Student: The target is Plasmid-related protein, with this sequence: MRKKDHKMALRYDALQDYCDDPARTGDVQVILYAHYWKGFALAVLDGTTEHPVMDDKGRPYRFRTVEMALAELANISYLSDRIIIDRRMWWP

The starting nanobody, numbered sequentially along its chain, is: QLQLVESGGGLVQAGGSLRLSCTASGSTAIMGWFRQGPGKEREFVAVIELYDGSMFYVDSVKGRFTISRDNAKNTLYLQMNSLKSEDTAVYYCAAAEDDFDRFNYWGKGTRVTVSS

Computed backbone of the complex, before any changes:
């Protein structure tokens, strides 16, 4: 993944509108980046383009647990039923 | 190409203190310390997120070790107090350039030996 810049990020409060865009084809894929010390950072993959999802302060939108992520994301239409968990930053 | 250079390791008696430093040659979003004791796998010690200052420690060092950063010097620190023999290890600085990246950059390590 290339280094993130702000032009590719989505705000969480805009995620539903992004997913509802009728010009898009296919479902949006969810990626949860499992950070051992901080929980699960949200990104979405639309085709080959990955968008970090940010909170209202411009920080990665995070869930404390996978269960919380599933509960919150269930309210967003057109997300893929399959979720990728990237565990490279999850140490025992 | 981000480079990380650790310093501050040495020989210290149990109960003593050391401060490790790690200078980064470029921008980082996450920095942390790992250690590898003799005959052991490398283990997580502490991490700091640089934009919000949040910190996390492995349980075995909580209350004894403090991670911090001097942004002006682009330098990560690990203050190690109340050192024990089980803290003997090579300590590695690690960094990620992006919040959605892994630790891709590692220093060569600095050796800490805690004598009884």
């Amino acid at each position: 993944m290339r280094k993130k810049d702000h032009k590719m990020a989505l705000r969480y409060d805009a995620l539903q509108d992004y997913c509802d865009d009728p010009a898009r084809t296919g479902d949006v894929q969810v990626i949860l980046y499992a950070h051992y010390w901080k929980g699960f950072a949200l990104a979405v993959l639309d085709g080959t383009t990955e968008h970090p999802v940010m909170d209202d302060k411009g920080r990665p939108y995070r869930f404390r647990t996978v269960e919380m992520a599933l509960a919150e994301l269930a309210n967003i239409s057109y997300l893929s039923d399959r979720i990728i968990i990237d565990r490279r930053m999850w140490w025992p | 190409q981000l480079q990380l250079v650790e310093s501050g390791g040495g020989l210290v008696q149990a109960g003593g203190s050391l401060r490790l430093s790690c200078t980064a040659s470029g921008s980082t979003a996450i920095m942390g310390w790992f250690r590898q004791g003799p005959g052991k796998e490398r283990e997580f010690v502490a991490v700091i997120e640089l934009y919000d200052g949040s910190m996390f420690y492995v349980d075995s060092v909580k209350g004894r070790f403090t991670i911090s950063r001097d942004n002006a010097k682009n330098t990560l620190y690990l203050q190690m107090n109340s050192l024990k023999s089980e803290d003997t290890a090579v300590y590695y600085c690690a960094a990620a350039e992006d919040d959605f990246d892994r630790f891709n950059y590692w220093g060569k390590g600095t050796r800490v030996t805690v004598s009884s």

Tutor: All structures and outcomes here are computed rather than measured, with each effect drawn from a comparison of predicted interfaces.

Student: With the starting design as the reference, what happens when the binder has proline in place of Ile30 and leucine in place of Phe56?

Tutor: Predicted binding is weaker, so the reference stays. Ile30 rests against the target's Trp37 and Met89, and Phe56 against its Tyr36 and Trp37. The variant has no reliable pose. Both replacements may disturb the packing around target Trp37, but their effects cannot be separated.

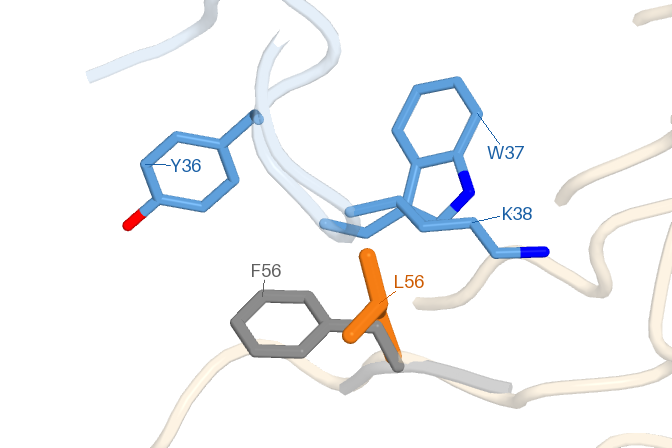
Leucine (orange) in place of Phe56 (gray), overlaid on the reference pose, with target Tyr36, Trp37 and Lys38 (blue). Only one of the repeated predictions is pictured each time, with dashes for its possible hydrogen bonds; the description keeps to bonds found in a majority of the models.

Student: What about phenylalanine in place of Asp99?

Tutor: That is predicted to improve binding, and the variant becomes the reference. Aspartate makes a backbone hydrogen bond to the target's His35 and touches its Pro60. Phenylalanine lies against both and reaches target Arg62, so broader packing may help. Elsewhere, binder Tyr51 gains a hydrogen bond to the backbone of target Gly58, and binder Asp101 a salt bridge with target Arg88, which could also contribute.

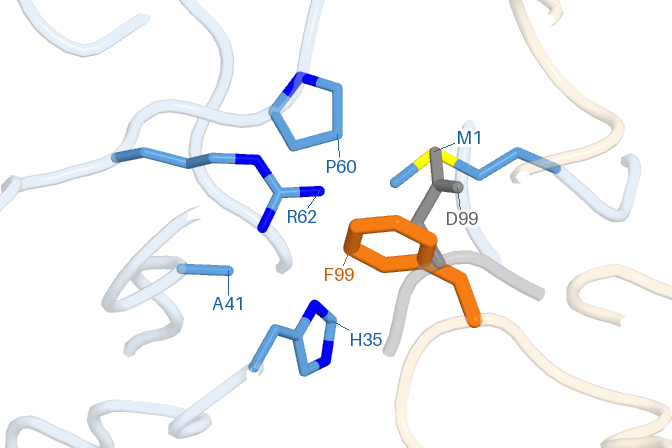
Phenylalanine in place of Asp99, with target His35, Pro60 and Arg62.

Student: And lysine in place of Phe103?

Tutor: It is predicted to impair binding and is not kept. Phe103 sits against the target's Met89 and Trp91. The variant cannot be placed with confidence, but a charged amine is probably a poor partner for those nonpolar side chains.

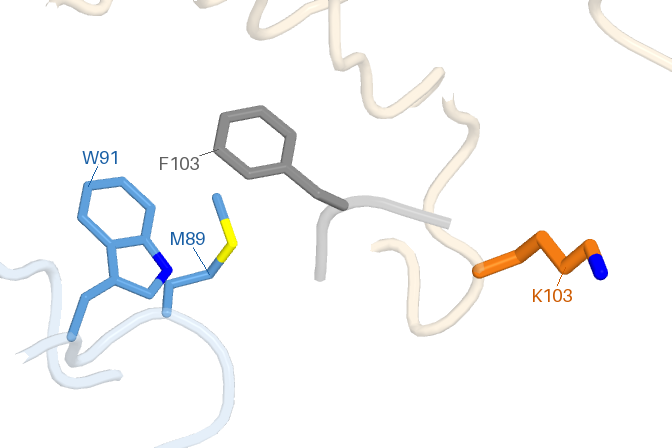
Lysine in place of Phe103, overlaid on the reference pose, with target Met89 and Trp91.

Student: How do phenylalanine in place of Ile30 and arginine in place of Glu49 fare?

Tutor: Predicted binding is far weaker, and neither is kept. Both original residues touch target Trp37, and Glu49 also forms salt bridges with the target's Lys38 and Arg62. No dependable pose emerges. Arginine may be repelled by those positive charges, though the bulkier residue at 30 could share the blame.

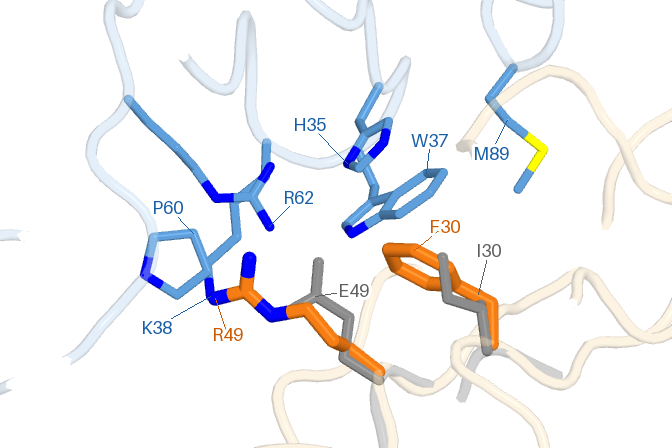
Arginine in place of Glu49 and phenylalanine in place of Ile30, overlaid on the reference pose, with target Trp37, Lys38, Arg62 and Met89.

Student: What about tyrosine in place of Glu49, with tryptophan in place of Asp98?

Tutor: Together they are predicted to improve binding, giving a new reference. Tyr49 gives up glutamate's salt bridges but hydrogen-bonds to target His35 and lies against it and target Lys38. Trp98 meets target Pro52, whereas aspartate has no steady partner. The pose also shifts, bringing binder Phe44 against target Pro92, so neither replacement can take sole credit.

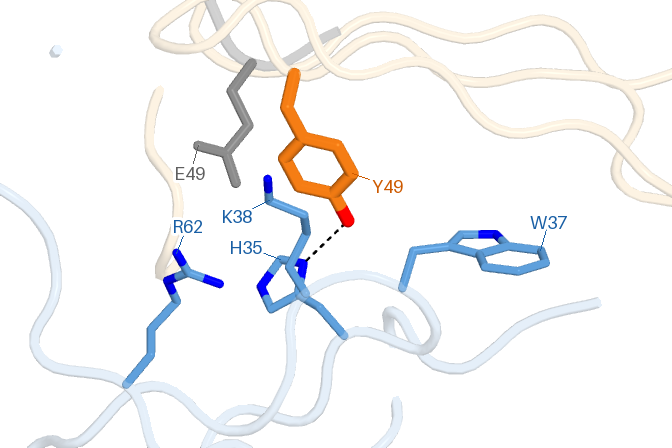
Tyrosine in place of Glu49, with target His35, Trp37, Lys38 and Arg62.

Student: And tyrosine in place of Phe56?

Tutor: Predicted binding is essentially unchanged, so Phe56 stays. Either ring rests on the target's Trp37 and Lys38, and the added hydroxyl finds no evident partner.

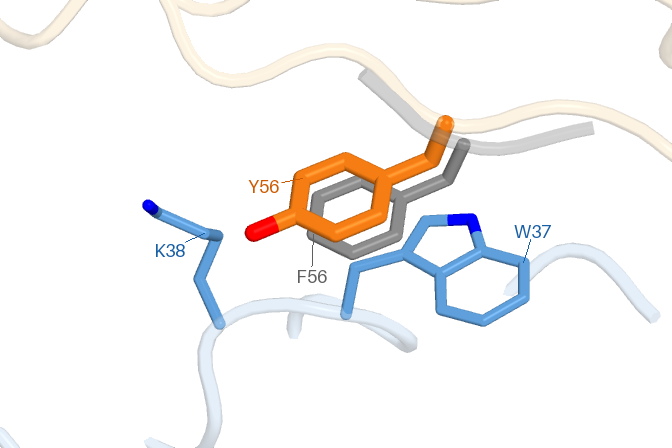
Tyrosine in place of Phe56, with target Trp37 and Lys38.

Student: What does serine in place of Trp98 do?

Tutor: Predicted binding is stronger, and serine joins the reference. The contact with target Pro52 gives way to one with target Arg2 and a hydrogen bond to target Asp5. A small polar side chain may suit this charged stretch better than a bulky ring.

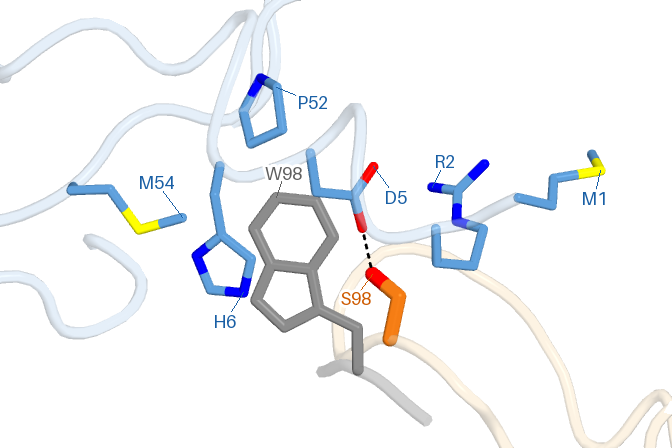
Serine in place of Trp98, with target Arg2, Asp5 and Pro52.

Student: Suppose aspartate returns in place of Phe99?

Tutor: Predicted binding is about the same, and Phe99 remains. Aspartate keeps the backbone hydrogen bond to the target's His35 and the contact with its Pro60, trading the ring's wider packing for a salt bridge with its Arg62. Phenylalanine's earlier advantage therefore seems to depend on the surrounding residues and pose.

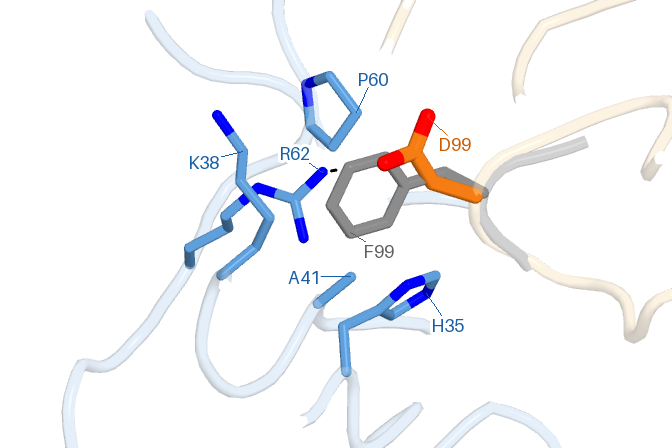
Aspartate in place of Phe99, with target His35, Pro60 and Arg62.

Student: And aspartate in place of both Tyr51 and Phe99?

Tutor: Again there is little change in predicted binding, and the reference holds. Tyr51 touches the target's Lys38 and hydrogen-bonds to its Arg62, while Asp51 only grazes that region. Asp99 again pairs with target Arg62. The tyrosine's contacts appear dispensable, at least in this combination.

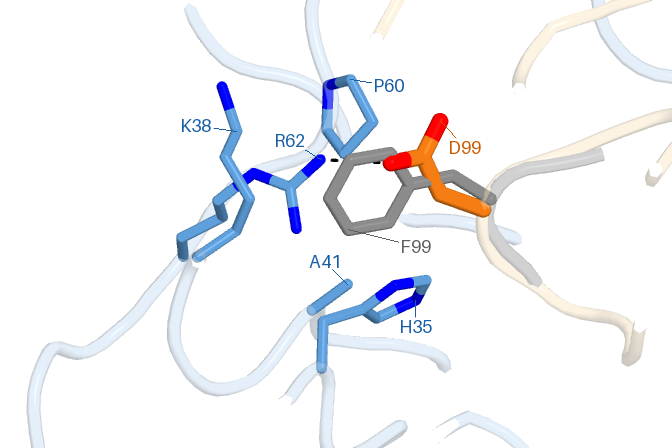
Aspartate in place of Phe99 in the double variant, with target His35, Lys38, Pro60 and Arg62.

Student: What about glutamate in place of Tyr49, with arginine in place of Phe103?

Tutor: This pair is predicted to impair binding greatly and is set aside. Glutamate regains its bonds to the target's Trp37 and Arg62 but loses tyrosine's hydrogen bond to target His35. Arg103 loses the ring's contact with target Met89 and merely brushes target Arg88, a like charge. Binder Phe44 also leaves the target's Trp91 and Pro92. Lost nonpolar packing is a plausible cause, though neither replacement is isolated.

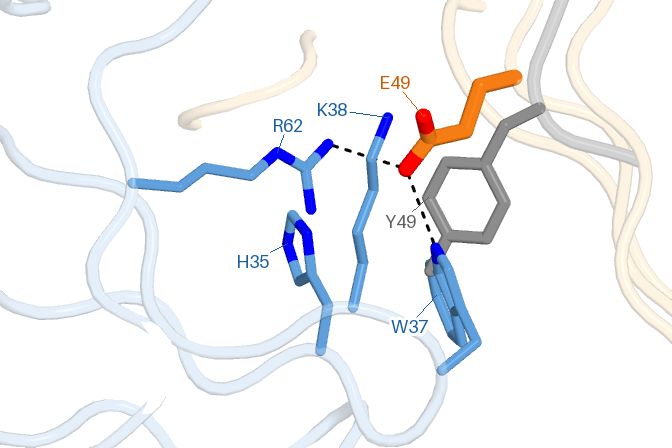
Glutamate in place of Tyr49, with target His35, Trp37, Lys38 and Arg62.

Student: How about tyrosine in place of Asp52 and isoleucine in place of Phe103?

Tutor: Predicted binding is much weaker, so both are dropped. The replacements remove an acid that pairs with target Lys38 and a ring that meets target Met89. Either loss could matter, and there is no trustworthy pose to show what the new residues do.

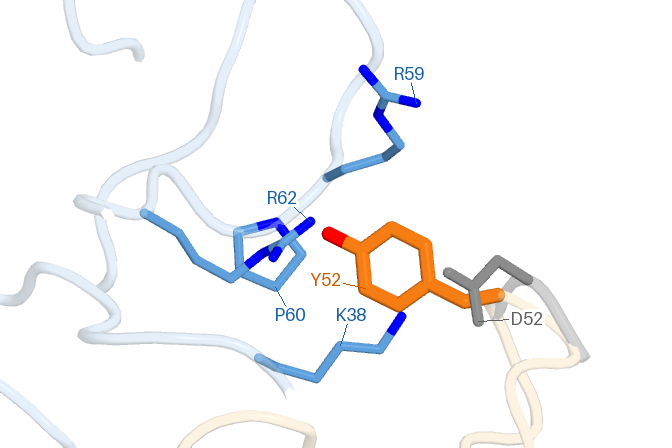
Tyrosine in place of Asp52, overlaid on the reference pose, with target Lys38, Arg59, Pro60 and Arg62.

Student: And arginine in place of Tyr49 alone?

Tutor: It is predicted to impair binding severely, and Tyr49 stays. Tyrosine hydrogen-bonds to the target's His35 and leans on its Lys38. Arginine's contacts are uncertain, but repulsion near the target's Lys38 and Arg62 would fit both variants that carry it here.

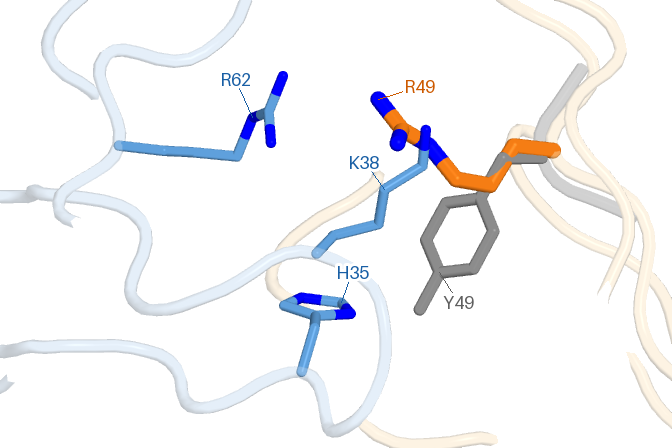
Arginine in place of Tyr49, overlaid on the reference pose, with target His35, Lys38 and Arg62.

Student: What happens with glutamine in place of Ile30?

Tutor: Predicted binding is weaker, so isoleucine is retained. Both residues touch target Met89, and the contacts do not explain the difference. A polar amide may simply suit methionine less well.

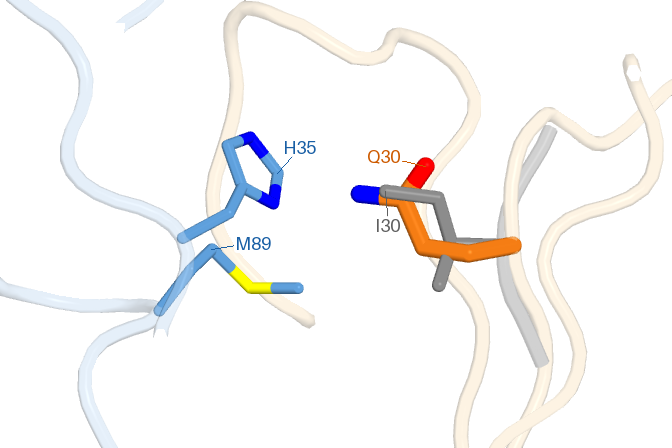
Glutamine in place of Ile30, with target His35 and Met89.

Student: What about tyrosine in place of Phe99 and glutamate in place of Arg102?

Tutor: They leave predicted binding about level, and the reference stands. Glutamate turns a like-charge encounter with target Arg88 into a salt bridge. Tyr99 keeps the backbone bond to target His35, but its packing narrows to target Pro60. A gain and a loss may cancel, or both may be small.

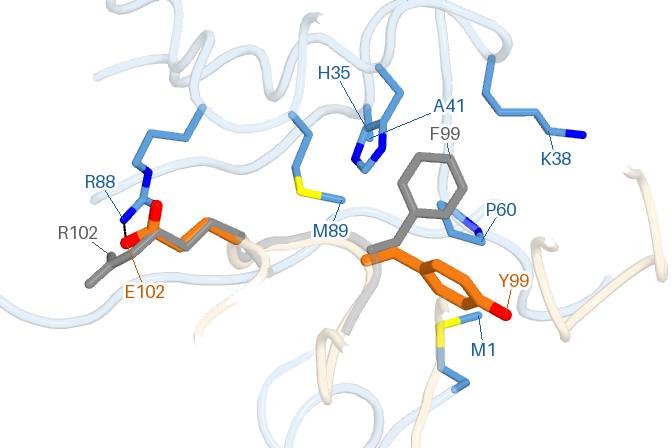
Tyrosine in place of Phe99 and glutamate in place of Arg102, with target His35, Pro60 and Arg88.

Student: And leucine in place of Phe56, with serine in place of Phe100?

Tutor: Predicted binding is far weaker, and neither is carried forward. Phe100 covers a largely nonpolar patch formed by the target's Tyr33, Ala41, Ala43, Pro52, Met54 and Pro60. Of these, serine keeps only Tyr33, while adding a backbone hydrogen bond to target Arg88. Leu56 holds target Trp37 but loses target Lys38, and the pose shifts. Uncovering the patch probably costs a good deal, though leucine may contribute.

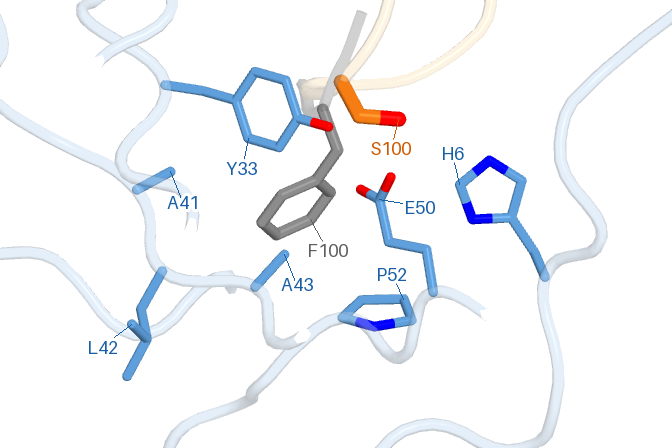
Serine in place of Phe100, with target Tyr33, Ala41, Ala43 and Pro52.

Student: How do alanine in place of Ser98 and leucine in place of Phe100 compare with the reference?

Tutor: They are predicted to impair binding and are not kept. Alanine loses serine's contacts with the target's Arg2 and Asp5. Leucine reaches only Tyr33 and Pro52 of the target patch. This suggests that size and shape matter at 100 as well as hydrophobicity, although the two effects are entangled.

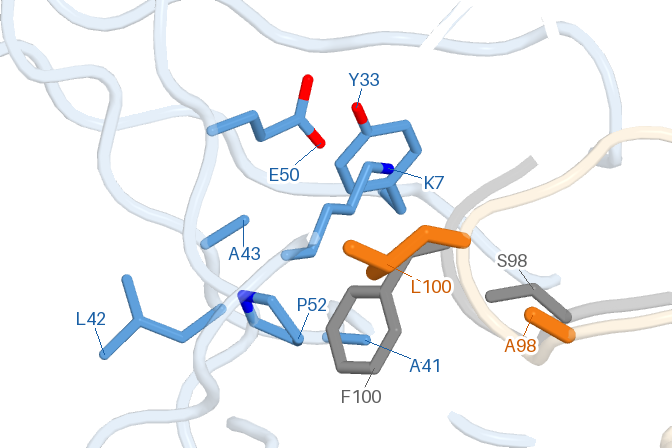
Leucine in place of Phe100 and alanine in place of Ser98, with target Tyr33, Ala41, Ala43 and Pro52.

Student: What about alanine in place of Tyr51 and proline in place of Arg102?

Tutor: Predicted binding is stronger, and this variant becomes the reference. Proline still touches target Arg88, without arginine's like charge, and may stiffen the binder's loop. Alanine gives up tyrosine's contacts with the target's Lys38 and Arg62, and binder Ser98 loses its partners too. Charge relief may help, but the variant with Glu102 also offers it without a net gain, so the contacts leave the cause unsettled.

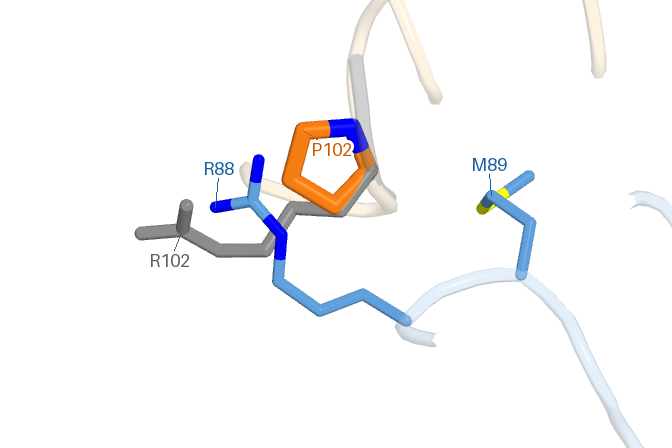
Proline in place of Arg102, with target Arg88 and Met89.

Student: Which design ranks best overall?

Tutor: That latest reference, whose predicted binding is far stronger than the starting design's. It carries Tyr49, Ala51, Ser98, Phe99 and Pro102, and its interface is modelled with confidence. Its sequence is: QLQLVESGGGLVQAGGSLRLSCTASGSTAIMGWFRQGPGKEREFVAVIYLADGSMFYVDSVKGRFTISRDNAKNTLYLQMNSLKSEDTAVYYCAAAESFFDPFNYWGKGTRVTVSS

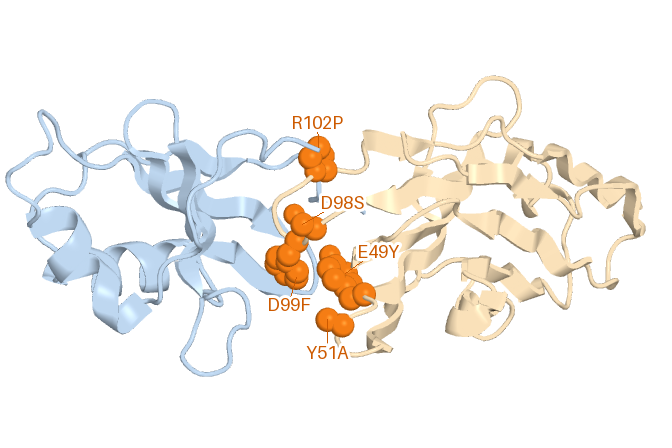
The final complex, with the target in pale blue, the binder in pale orange and the side chains that differ from the start as orange spheres.

Student: So what does this target want from a binder?

Tutor: The predictions favor broad nonpolar packing, much of it aromatic. Binder Phe100 covers the patch around target Tyr33, binder Phe103 meets target Met89 and Trp91, and binder Ile30 suits that methionine better than glutamine does. At binder position 56, phenylalanine or tyrosine serves against target Trp37 and Lys38. The binder's Phe34, Phe44 and Val47 also surround target Trp91, though no variant tests them.

Near the target's His35, Lys38 and Arg62, the favored binder has a hydrogen-bonding tyrosine at 49 and an acid at 52. Position 99 keeps its backbone bond to target His35 with either a ring or an aspartate. Serine is preferred to tryptophan at 98, and alanine at 51 with proline at 102 is favored as a pair.

The predictions argue against positive charge at binder positions 49 and 103. Less directly, since the evidence comes from paired replacements, they also argue against exchanging the rings at 56, 100 and 103 for smaller side chains.